# Refining a minibinder against a YkoP-like protein

The starting design is a helical, 68-residue minibinder that sits against a YkoP-like domain-containing protein from Clostridiaceae. Its second and fourth helices cover a hydrophobic surface, an acidic stretch faces several target arginines, and its C-terminal tail reaches the target's strands. All structures and outcomes described here are computed predictions that have not been checked by experiment.

Target sequence: MDILKKVIGFYDASLVRMLGWKRVPGSDIGFLYLVPKVYRGKNVVIEDGTVIKRGDCYYEIHMVNTNLKNLDTSYGNLFTMLAEELKLIGKHMEKPENRKYKAVLGITLLHRLARRAGFTIIEIESPIRRHMVSLGENILRSTLRKEKAKKDGKKRVAKECWISQSQLFEMIKE

Starting binder sequence: MTITREEFEELEKEDDYDEMDRAVDLFFLRAREAKGDGDYRAAFESLDEDQREEVILALRLLFRYPPA

The predicted pose of the binder on its target:
Amino acid sequence: MDILKKVIGFYDASLVRMLGWKRVPGSDIGFLYLVPKVYRGKNVVIEDGTVIKRGDCYYEIHMVNTNLKNLDTSYGNLFTMLAEELKLIGKHMEKPENRKYKAVLGITLLHRLARRAGFTIIEIESPIRRHMVSLGENILRSTLRKEKAKKDGKKRVAKECWISQSQLFEMIKE
Amino acid sequence: MTITREEFEELEKEDDYDEMDRAVDLFFLRAREAKGDGDYRAAFESLDEDQREEVILALRLLFRYPPA
Repeated sequence: MDILKKVIGFYDASLVRMLGWKRVPGSDIGFLYLVPKVYRGKNVVIEDGTVIKRGDCYYEIHMVNTNLKNLDTSYGNLFTMLAEELKLIGKHMEKPENRKYKAVLGITLLHRLARRAGFTIIEIESPIRRHMVSLGENILRSTLRKEKAKKDGKKRVAKECWISQSQLFEMIKE
Repeated sequence: MTITREEFEELEKEDDYDEMDRAVDLFFLRAREAKGDGDYRAAFESLDEDQREEVILALRLLFRYPPA
């Protein structure tokens, strides 16, 4: 489905341009984008004890497929690059002007993978938002998959994945 | 980002553990078995073609969602 992949790439590029998403500072590869936000939901408790409350600042992160398509085919290094991007986010948050950002939020069907990277996994509280996000991501999964799985199995549910400023600071120390 | 053999075997028992989850975890298990400091390339190349495609797809989907 090359046409659909081109549409997805155009959509991604348009989102970045229209919404002013910025690459992680210091990242030459730039496959994660940071979006500063103010939290408006119910309290979130991260595994290290950090609590995110209404009014707290945080970063939302997004991956852009266009940048991944242009990357080297050395896919064995891609997960190392994810860890390096997270460290760069931590270094960015260490700057005095950015210390107010208490955590990073990512939303994904791949919450098991995010958990391995140290994220706290929380269900999306709103049933309507949970359904819409999950539906869109499952459609994207089907569109990007090269081979049709005979049993695409269970529909995945997207979840909120939080990692605190303190957790990111610990990752820098390694 | 590693997984032990024991963790892998426990996760395979879960209802919602699918081909993508399995392919990603198998990749990390083999990277760990290749000494942990990671010949990630060797681990990736040890996967069959379907598994490699699932790993690539997982990375493309990670933290990707439309604005809501």

Binder residues Phe27, Phe28 and Val55 gather around target Phe79. The binder's acidic residues from Glu14 to Asp25 supply salt bridges to target Arg112, Arg116, Arg141 and Arg156. In the tail, binder Phe63 lies among target Ile61, Gly106, Thr108, Ala114 and Phe119, while its backbone hydrogen-bonds to target Met63 and Thr108.

## E7D + M20N

In silico, E7D + M20N should sharply lower affinity for the target. Binder Glu7, in helix 1, has no lasting target contact, whereas Met20, in helix 2, rests against target Leu110 and Arg141. A short, polar asparagine may be unable to replace that packing, but the variant cannot be placed reliably, so its contacts are unknown. The starting design stays.

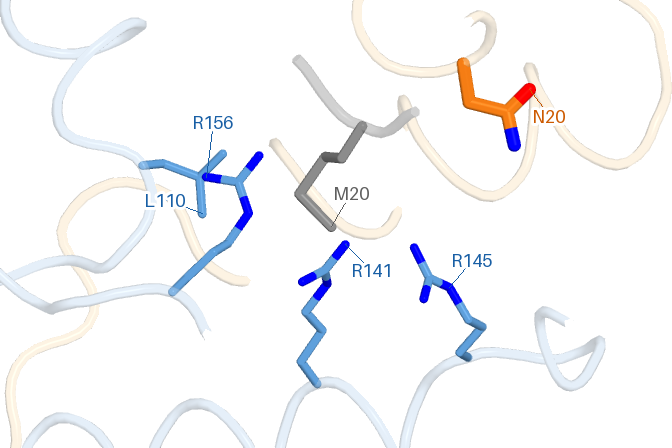
M20N is overlaid on the earlier pose near target Leu110 and Arg141, with the old side chain gray, the new one orange and target residues blue. The close-ups each come from a single predicted structure, whose polar contacts are dashed; the text counts only contacts that most of the models share.

## L59F + P66R

For L59F + P66R, predicted binding to the target is higher. In binder helix 4, Phe59 keeps leucine's contact with target Leu78 and trades target Met63 for the aromatic Phe79. In the tail, proline had no steady partner, but Arg66 forms a salt bridge with target Asp12, hydrogen-bonds to the backbone of target Met63 and lies against target Tyr11, Leu15 and Trp21. Either mutation could explain the gain, and both are carried forward.

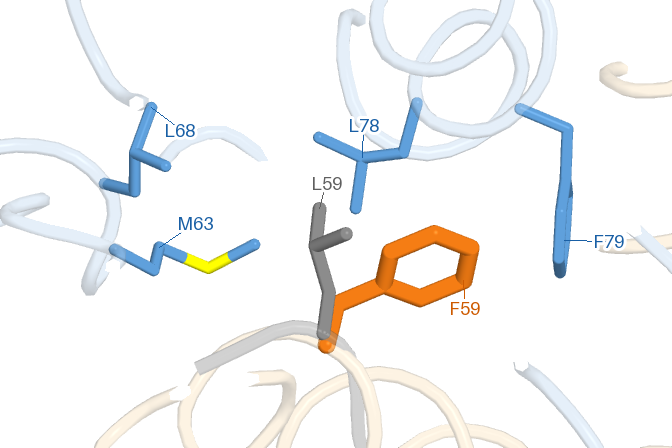
L59F is shown with target Met63, Leu78 and Phe79.

## E14G + R66K

Per the model, E14G + R66K probably impairs recognition of the target. Glycine removes the salt bridge from binder loop residue Glu14 to target Arg112. Binder Lys66 keeps arginine's hydrophobic contacts but no longer pairs with target Asp12, suggesting that positive charge alone does not secure that bridge. Neither mutation is kept.

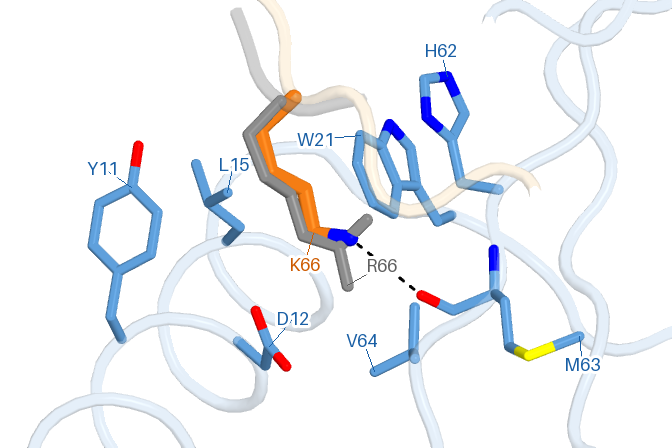
R66K is shown with target Tyr11, Asp12, Leu15 and Trp21.

## E14D + L62N

If E14D + L62N were made, predicted binding would probably be compromised. Binder Asp14 keeps its charge but loses target Arg112, presumably because it is shorter. In the tail, Asn62 gains a hydrogen bond to target Thr108 but gives up leucine's contacts with target Met63 and Leu82, probably a poor exchange in such nonpolar surroundings. Both mutations are dropped.

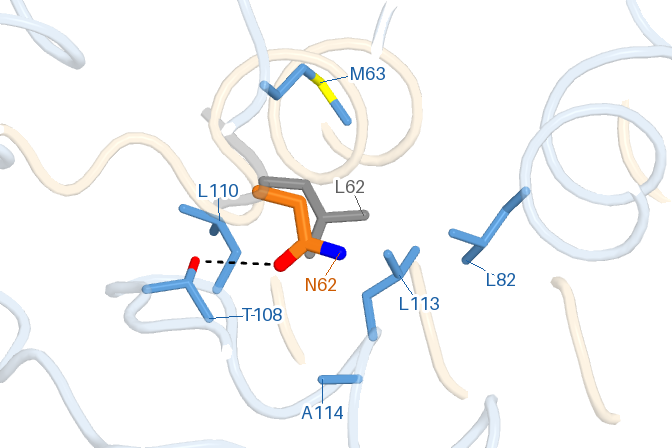
L62N is shown with target Met63, Leu82, Thr108 and Leu113.

## R60M + Y65G

In silico, R60M + Y65G should raise affinity for the target. Binder Arg60, in helix 4, hydrogen-bonds to target Tyr75 but sits near the like charge of target Lys5. Neutral methionine instead nestles against target Lys5 and Asn65, plausibly relieving repulsion. In the tail, Gly65 loses tyrosine's side-chain packing but gains a backbone hydrogen bond with target Ile107, perhaps because glycine lets the chain approach the strand. Both mutations join the best design so far.

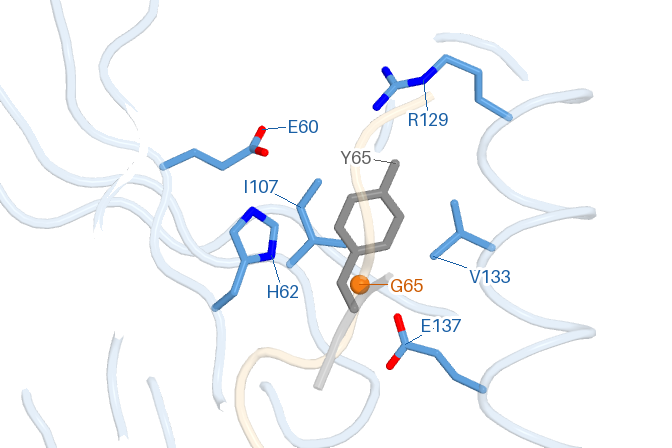
Y65G is shown with target His62, Ile107, Val133 and Glu137.

## V24A + F63I

For V24A + F63I, predicted binding is much lower, and no dependable arrangement of the complex emerges. Binder Val24, in helix 2, only grazes target Leu113, whereas binder Phe63 occupies a pocket beside the target's strands. Suspicion therefore falls on the β-branched isoleucine, although this pair does not isolate its effect. The variant is set aside.

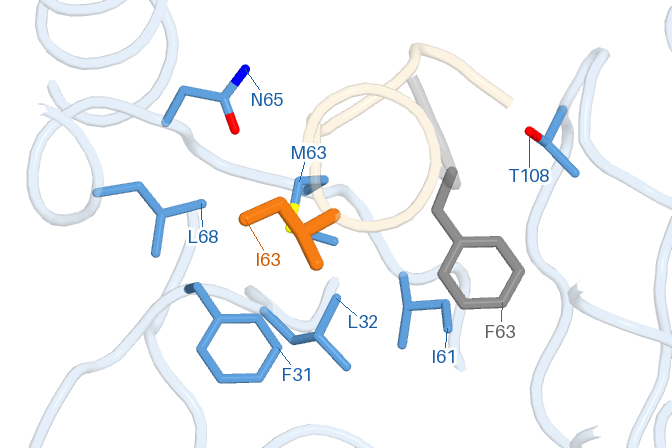
F63I is overlaid on the earlier pose near target Ile61, Met63 and Thr108.

## L11Y + E19H + M20D

Per the model, L11Y + E19H + M20D probably impairs recognition of the target. Binder Tyr11, in helix 1, makes fuller contact with target Arg116, while His19 loses glutamate's backbone hydrogen bond with target Asp152. Binder Asp20 gains salt bridges to target Arg141 and Arg145 but leaves target Leu110. Nearby, binder Asp16 and Asp18 lose their bridges to target Arg112 and Arg141, respectively, which may outweigh the gains. None of the mutations is kept.

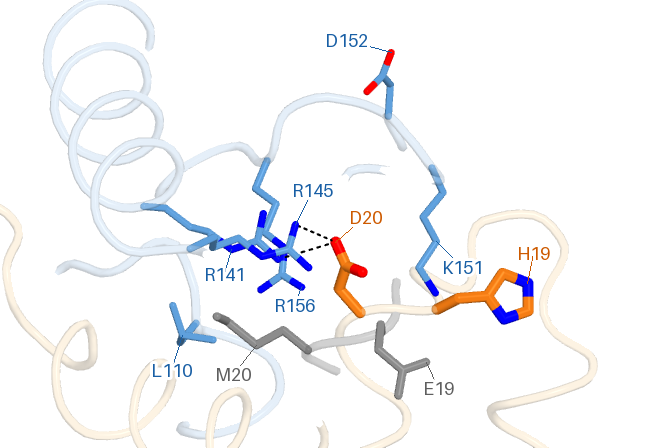
M20D and E19H are shown with target Leu110, Arg141, Arg145 and Asp152.

## D18S + M20E + V24A

With D18S + M20E + V24A, binding would be expected to improve. Binder Glu20 bridges target Arg141 and Arg145, as aspartate did, and its longer chain also lies along both. In the preceding loop, Ser18 gives up aspartate's salt bridges but still touches target Arg156. Binder Ala24, like valine, only brushes target Leu113. Moving the charge from position 18 to 20 may serve the arginines without crowding acids together. All three mutations are carried forward.

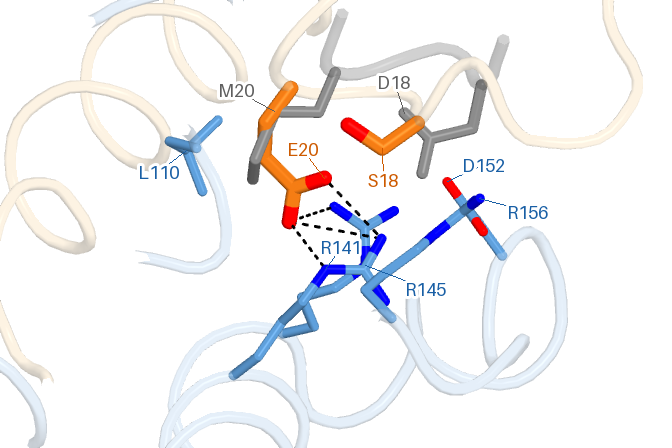
M20E and D18S are shown with target Arg141, Arg145 and Arg156.

## F28W + F63L + R64K

In silico, F28W + F63L + R64K should greatly lower affinity. The mutations enlarge the helix 2 ring facing target Phe79, remove the ring from the tail's pocket, and replace the arginine paired with target Asp12. The model finds no convincing placement, so contacts cannot show which change matters most. The best design so far is unchanged.

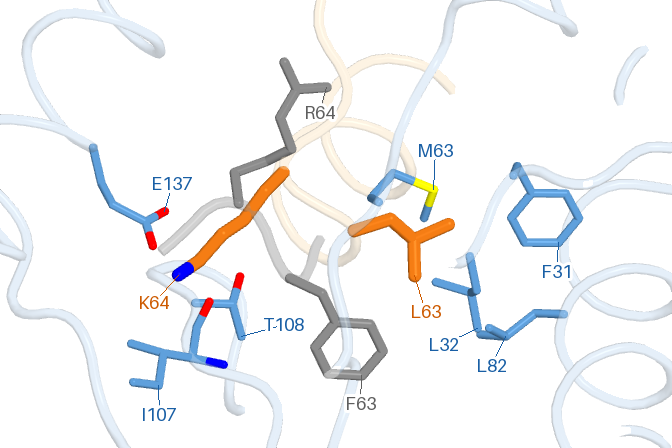
F63L and R64K are overlaid on the earlier pose near target Met63, Ile107 and Thr108.

## D16Y + S18N

For D16Y + S18N, computed binding is much lower. In the binder's acidic loop, Tyr16 retains a backbone hydrogen bond to target Arg156 but loses aspartate's salt bridge to target Arg112. Binder Asn18 only skims the target, and the bridge from binder Glu14 to target Arg112 also disappears. Weaker charge pairing around that arginine is a plausible cause, and both mutations are discarded.

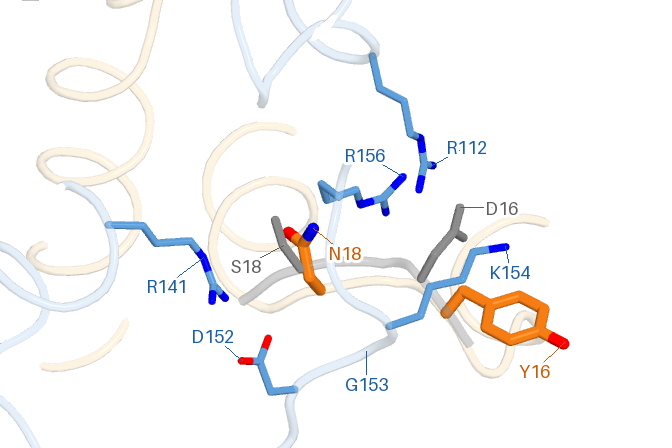
D16Y and S18N are shown with target Arg112, Arg141 and Arg156.

## Y17F + S18Q

Per the model, Y17F + S18Q probably impairs recognition severely. Without its hydroxyl, binder residue 17 nearly loses touch with target Arg112. Binder Gln18 reaches the backbone of target Lys154, but binder Asp16 and Glu19 lose their backbone hydrogen bonds to target Arg156 and Asp152. The loop appears to rearrange, though these mixed changes do not explain so large a drop. Neither mutation is kept.

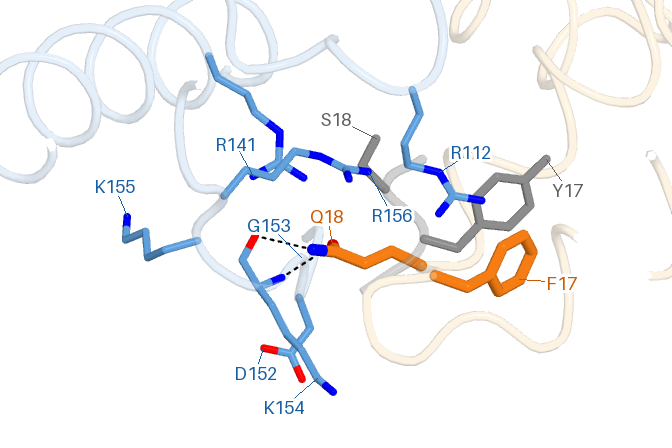
S18Q and Y17F are shown with target Arg112, Lys154 and Arg156.

## F27V + F28L

If F27V + F28L were made, modelled binding would probably be improved. Both smaller helix 2 side chains still meet target Phe79, and binder Leu28 keeps target Arg116 while losing target Leu113. Elsewhere, binder Met1 regains target Leu82 and Ala83, and binder Glu20 reaches target Leu110. Less bulk may let the helix settle more comfortably. Both mutations are carried forward.

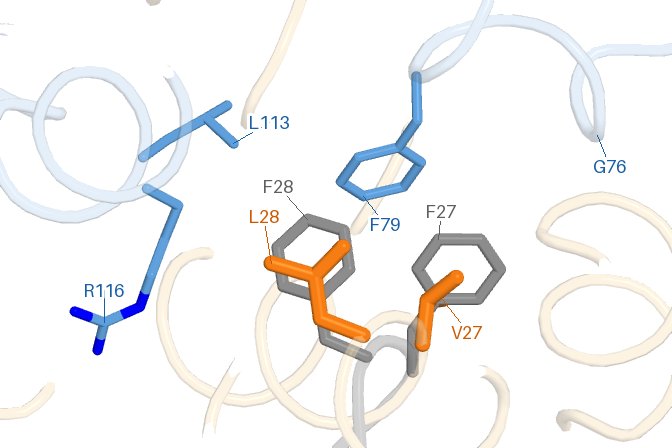
F28L and F27V are shown with target Phe79, Leu113 and Arg116.

## D15N + P67R

In silico, D15N + P67R should not appreciably alter affinity. Binder loop residue 15 remains at the fringe of the interface. At the tail's end, where proline made only glancing contact, Arg67 lies against target Tyr39, Leu105 and Ile107 and bridges to target Glu160. However, it also approaches the positive target Arg129, and binder Gly65 loses its hydrogen bond to target His62. These effects may cancel, and the variant is not adopted.

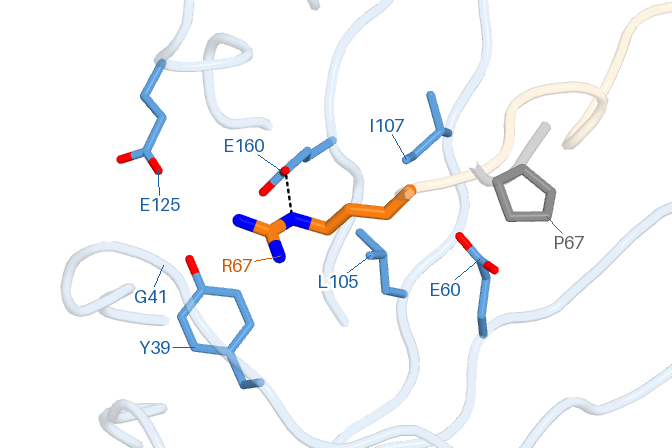
P67R is shown with target Tyr39, Leu105, Ile107 and Glu160, with the old binder overlaid on the new pose.

## L62F + F63M

For L62F + F63M, predicted binding is about steady. Binder Phe62 keeps leucine's partners and adds target Ala114. The binder's new methionine at position 63 loses that alanine but retains the other pocket contacts and the backbone hydrogen bonds. A long, flexible side chain thus seems able to replace the ring, at least beside a larger neighbor. The best design so far keeps Leu62 and Phe63.

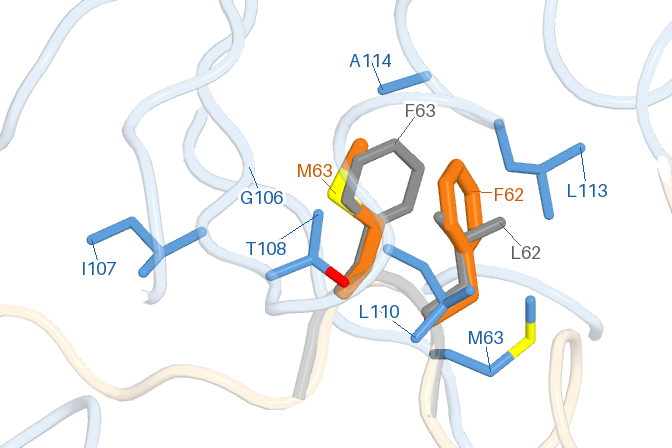
F63M and L62F are shown with target Met63, Thr108, Leu113 and Ala114.

## A24V + E54P + F63L

Per the model, A24V + E54P + F63L probably impairs recognition. Binder Val24 adds contact with target Leu113, but Pro54 removes a salt bridge to target Arg145 and may strain helix 4. Binder Leu63 keeps its backbone hydrogen bonds yet loses packing against target Thr108, Ala114 and Phe119, suggesting an underfilled pocket. All three mutations are dropped.

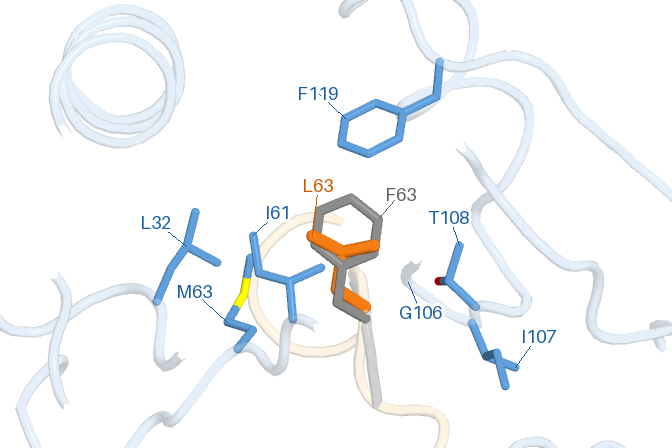
F63L is shown with target Ile61, Gly106, Thr108 and Phe119.

## S18D + F59L

With S18D + F59L, which restores two starting residues, binding would be expected to suffer. Binder Asp18 recovers its bridges to target Arg141 and Arg156, but neighboring Glu19 loses its bonds to target Lys150 and Asp152. Binder Phe59 by now touches target Phe31, Leu78, Phe79, Leu82 and Leu113, of which leucine keeps only Leu78. The recovered bridges apparently cannot offset these losses, and neither reversion is kept.

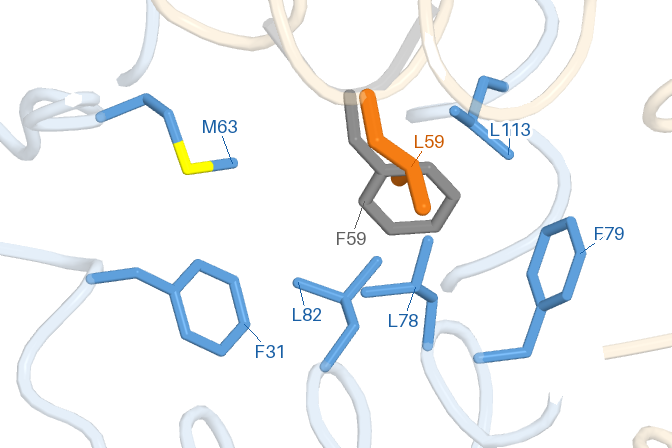
F59L is shown with target Phe31, Leu78, Phe79, Leu82 and Leu113.

## A24I + F59L + G65V

In silico, A24I + F59L + G65V should sharply lower affinity. Binder Ile24 adds contact with target Leu113, but Leu59 reaches only target Tyr75 and Leu78. Binder Val65 gains side-chain packing while losing glycine's backbone hydrogen bond with target Ile107. Poorer hydrophobic filling and disturbed backbone pairing may compound each other. The variant is set aside.

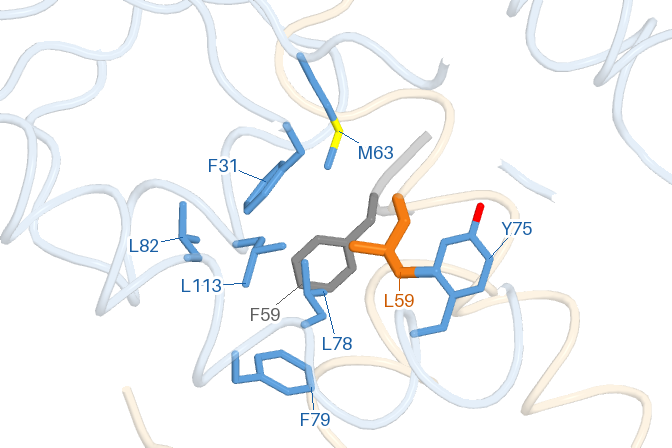
F59L is shown with target Phe31, Tyr75, Leu78 and Phe79.

## The resulting design and what the target favors

The best design overall combines D18S + M20E + V24A + F27V + F28L + L59F + R60M + Y65G + P66R. It is predicted to bind far better than the starting design, and its interface is modelled with confidence.

Final binder sequence: MTITREEFEELEKEDDYSEEDRAADLVLLRAREAKGDGDYRAAFESLDEDQREEVILAFMLLFRGRPA

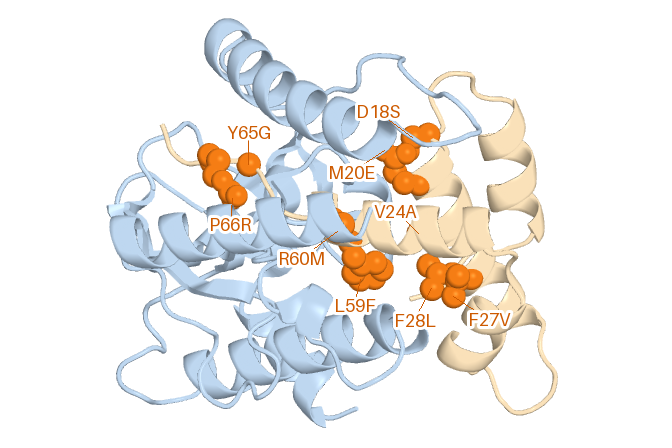
The whole final complex is shown with the target pale blue, the binder pale orange and side chains that differ from the start as orange spheres.

The predictions favor a well-filled hydrophobic center, although combined mutations leave individual contributions uncertain. On the binder, that means an aromatic ring at 59, a nonpolar residue at 62, and phenylalanine at 63, or methionine when paired with Phe62. Designs with isoleucine or leucine at 63 fare poorly. Around target Phe79, modest aliphatic side chains suit binder positions 27 and 28, with alanine at 24.

Toward the binder's C terminus, the predictions favor neutral Met60 beside target Lys5, Gly65 for backbone pairing with target Ile107, and arginines at 64 and 66 facing target Asp12.

At the target's basic patch, they favor binder Glu14, Asp16, Tyr17 and Asp21 around target Arg112, and binder Glu20 against target Arg141 and Arg145, with a small serine at binder position 18. They disfavor shortening or removing the acids at binder positions 14 and 16, enlarging residue 18, and gaining a new polar contact at the expense of the hydrophobic center.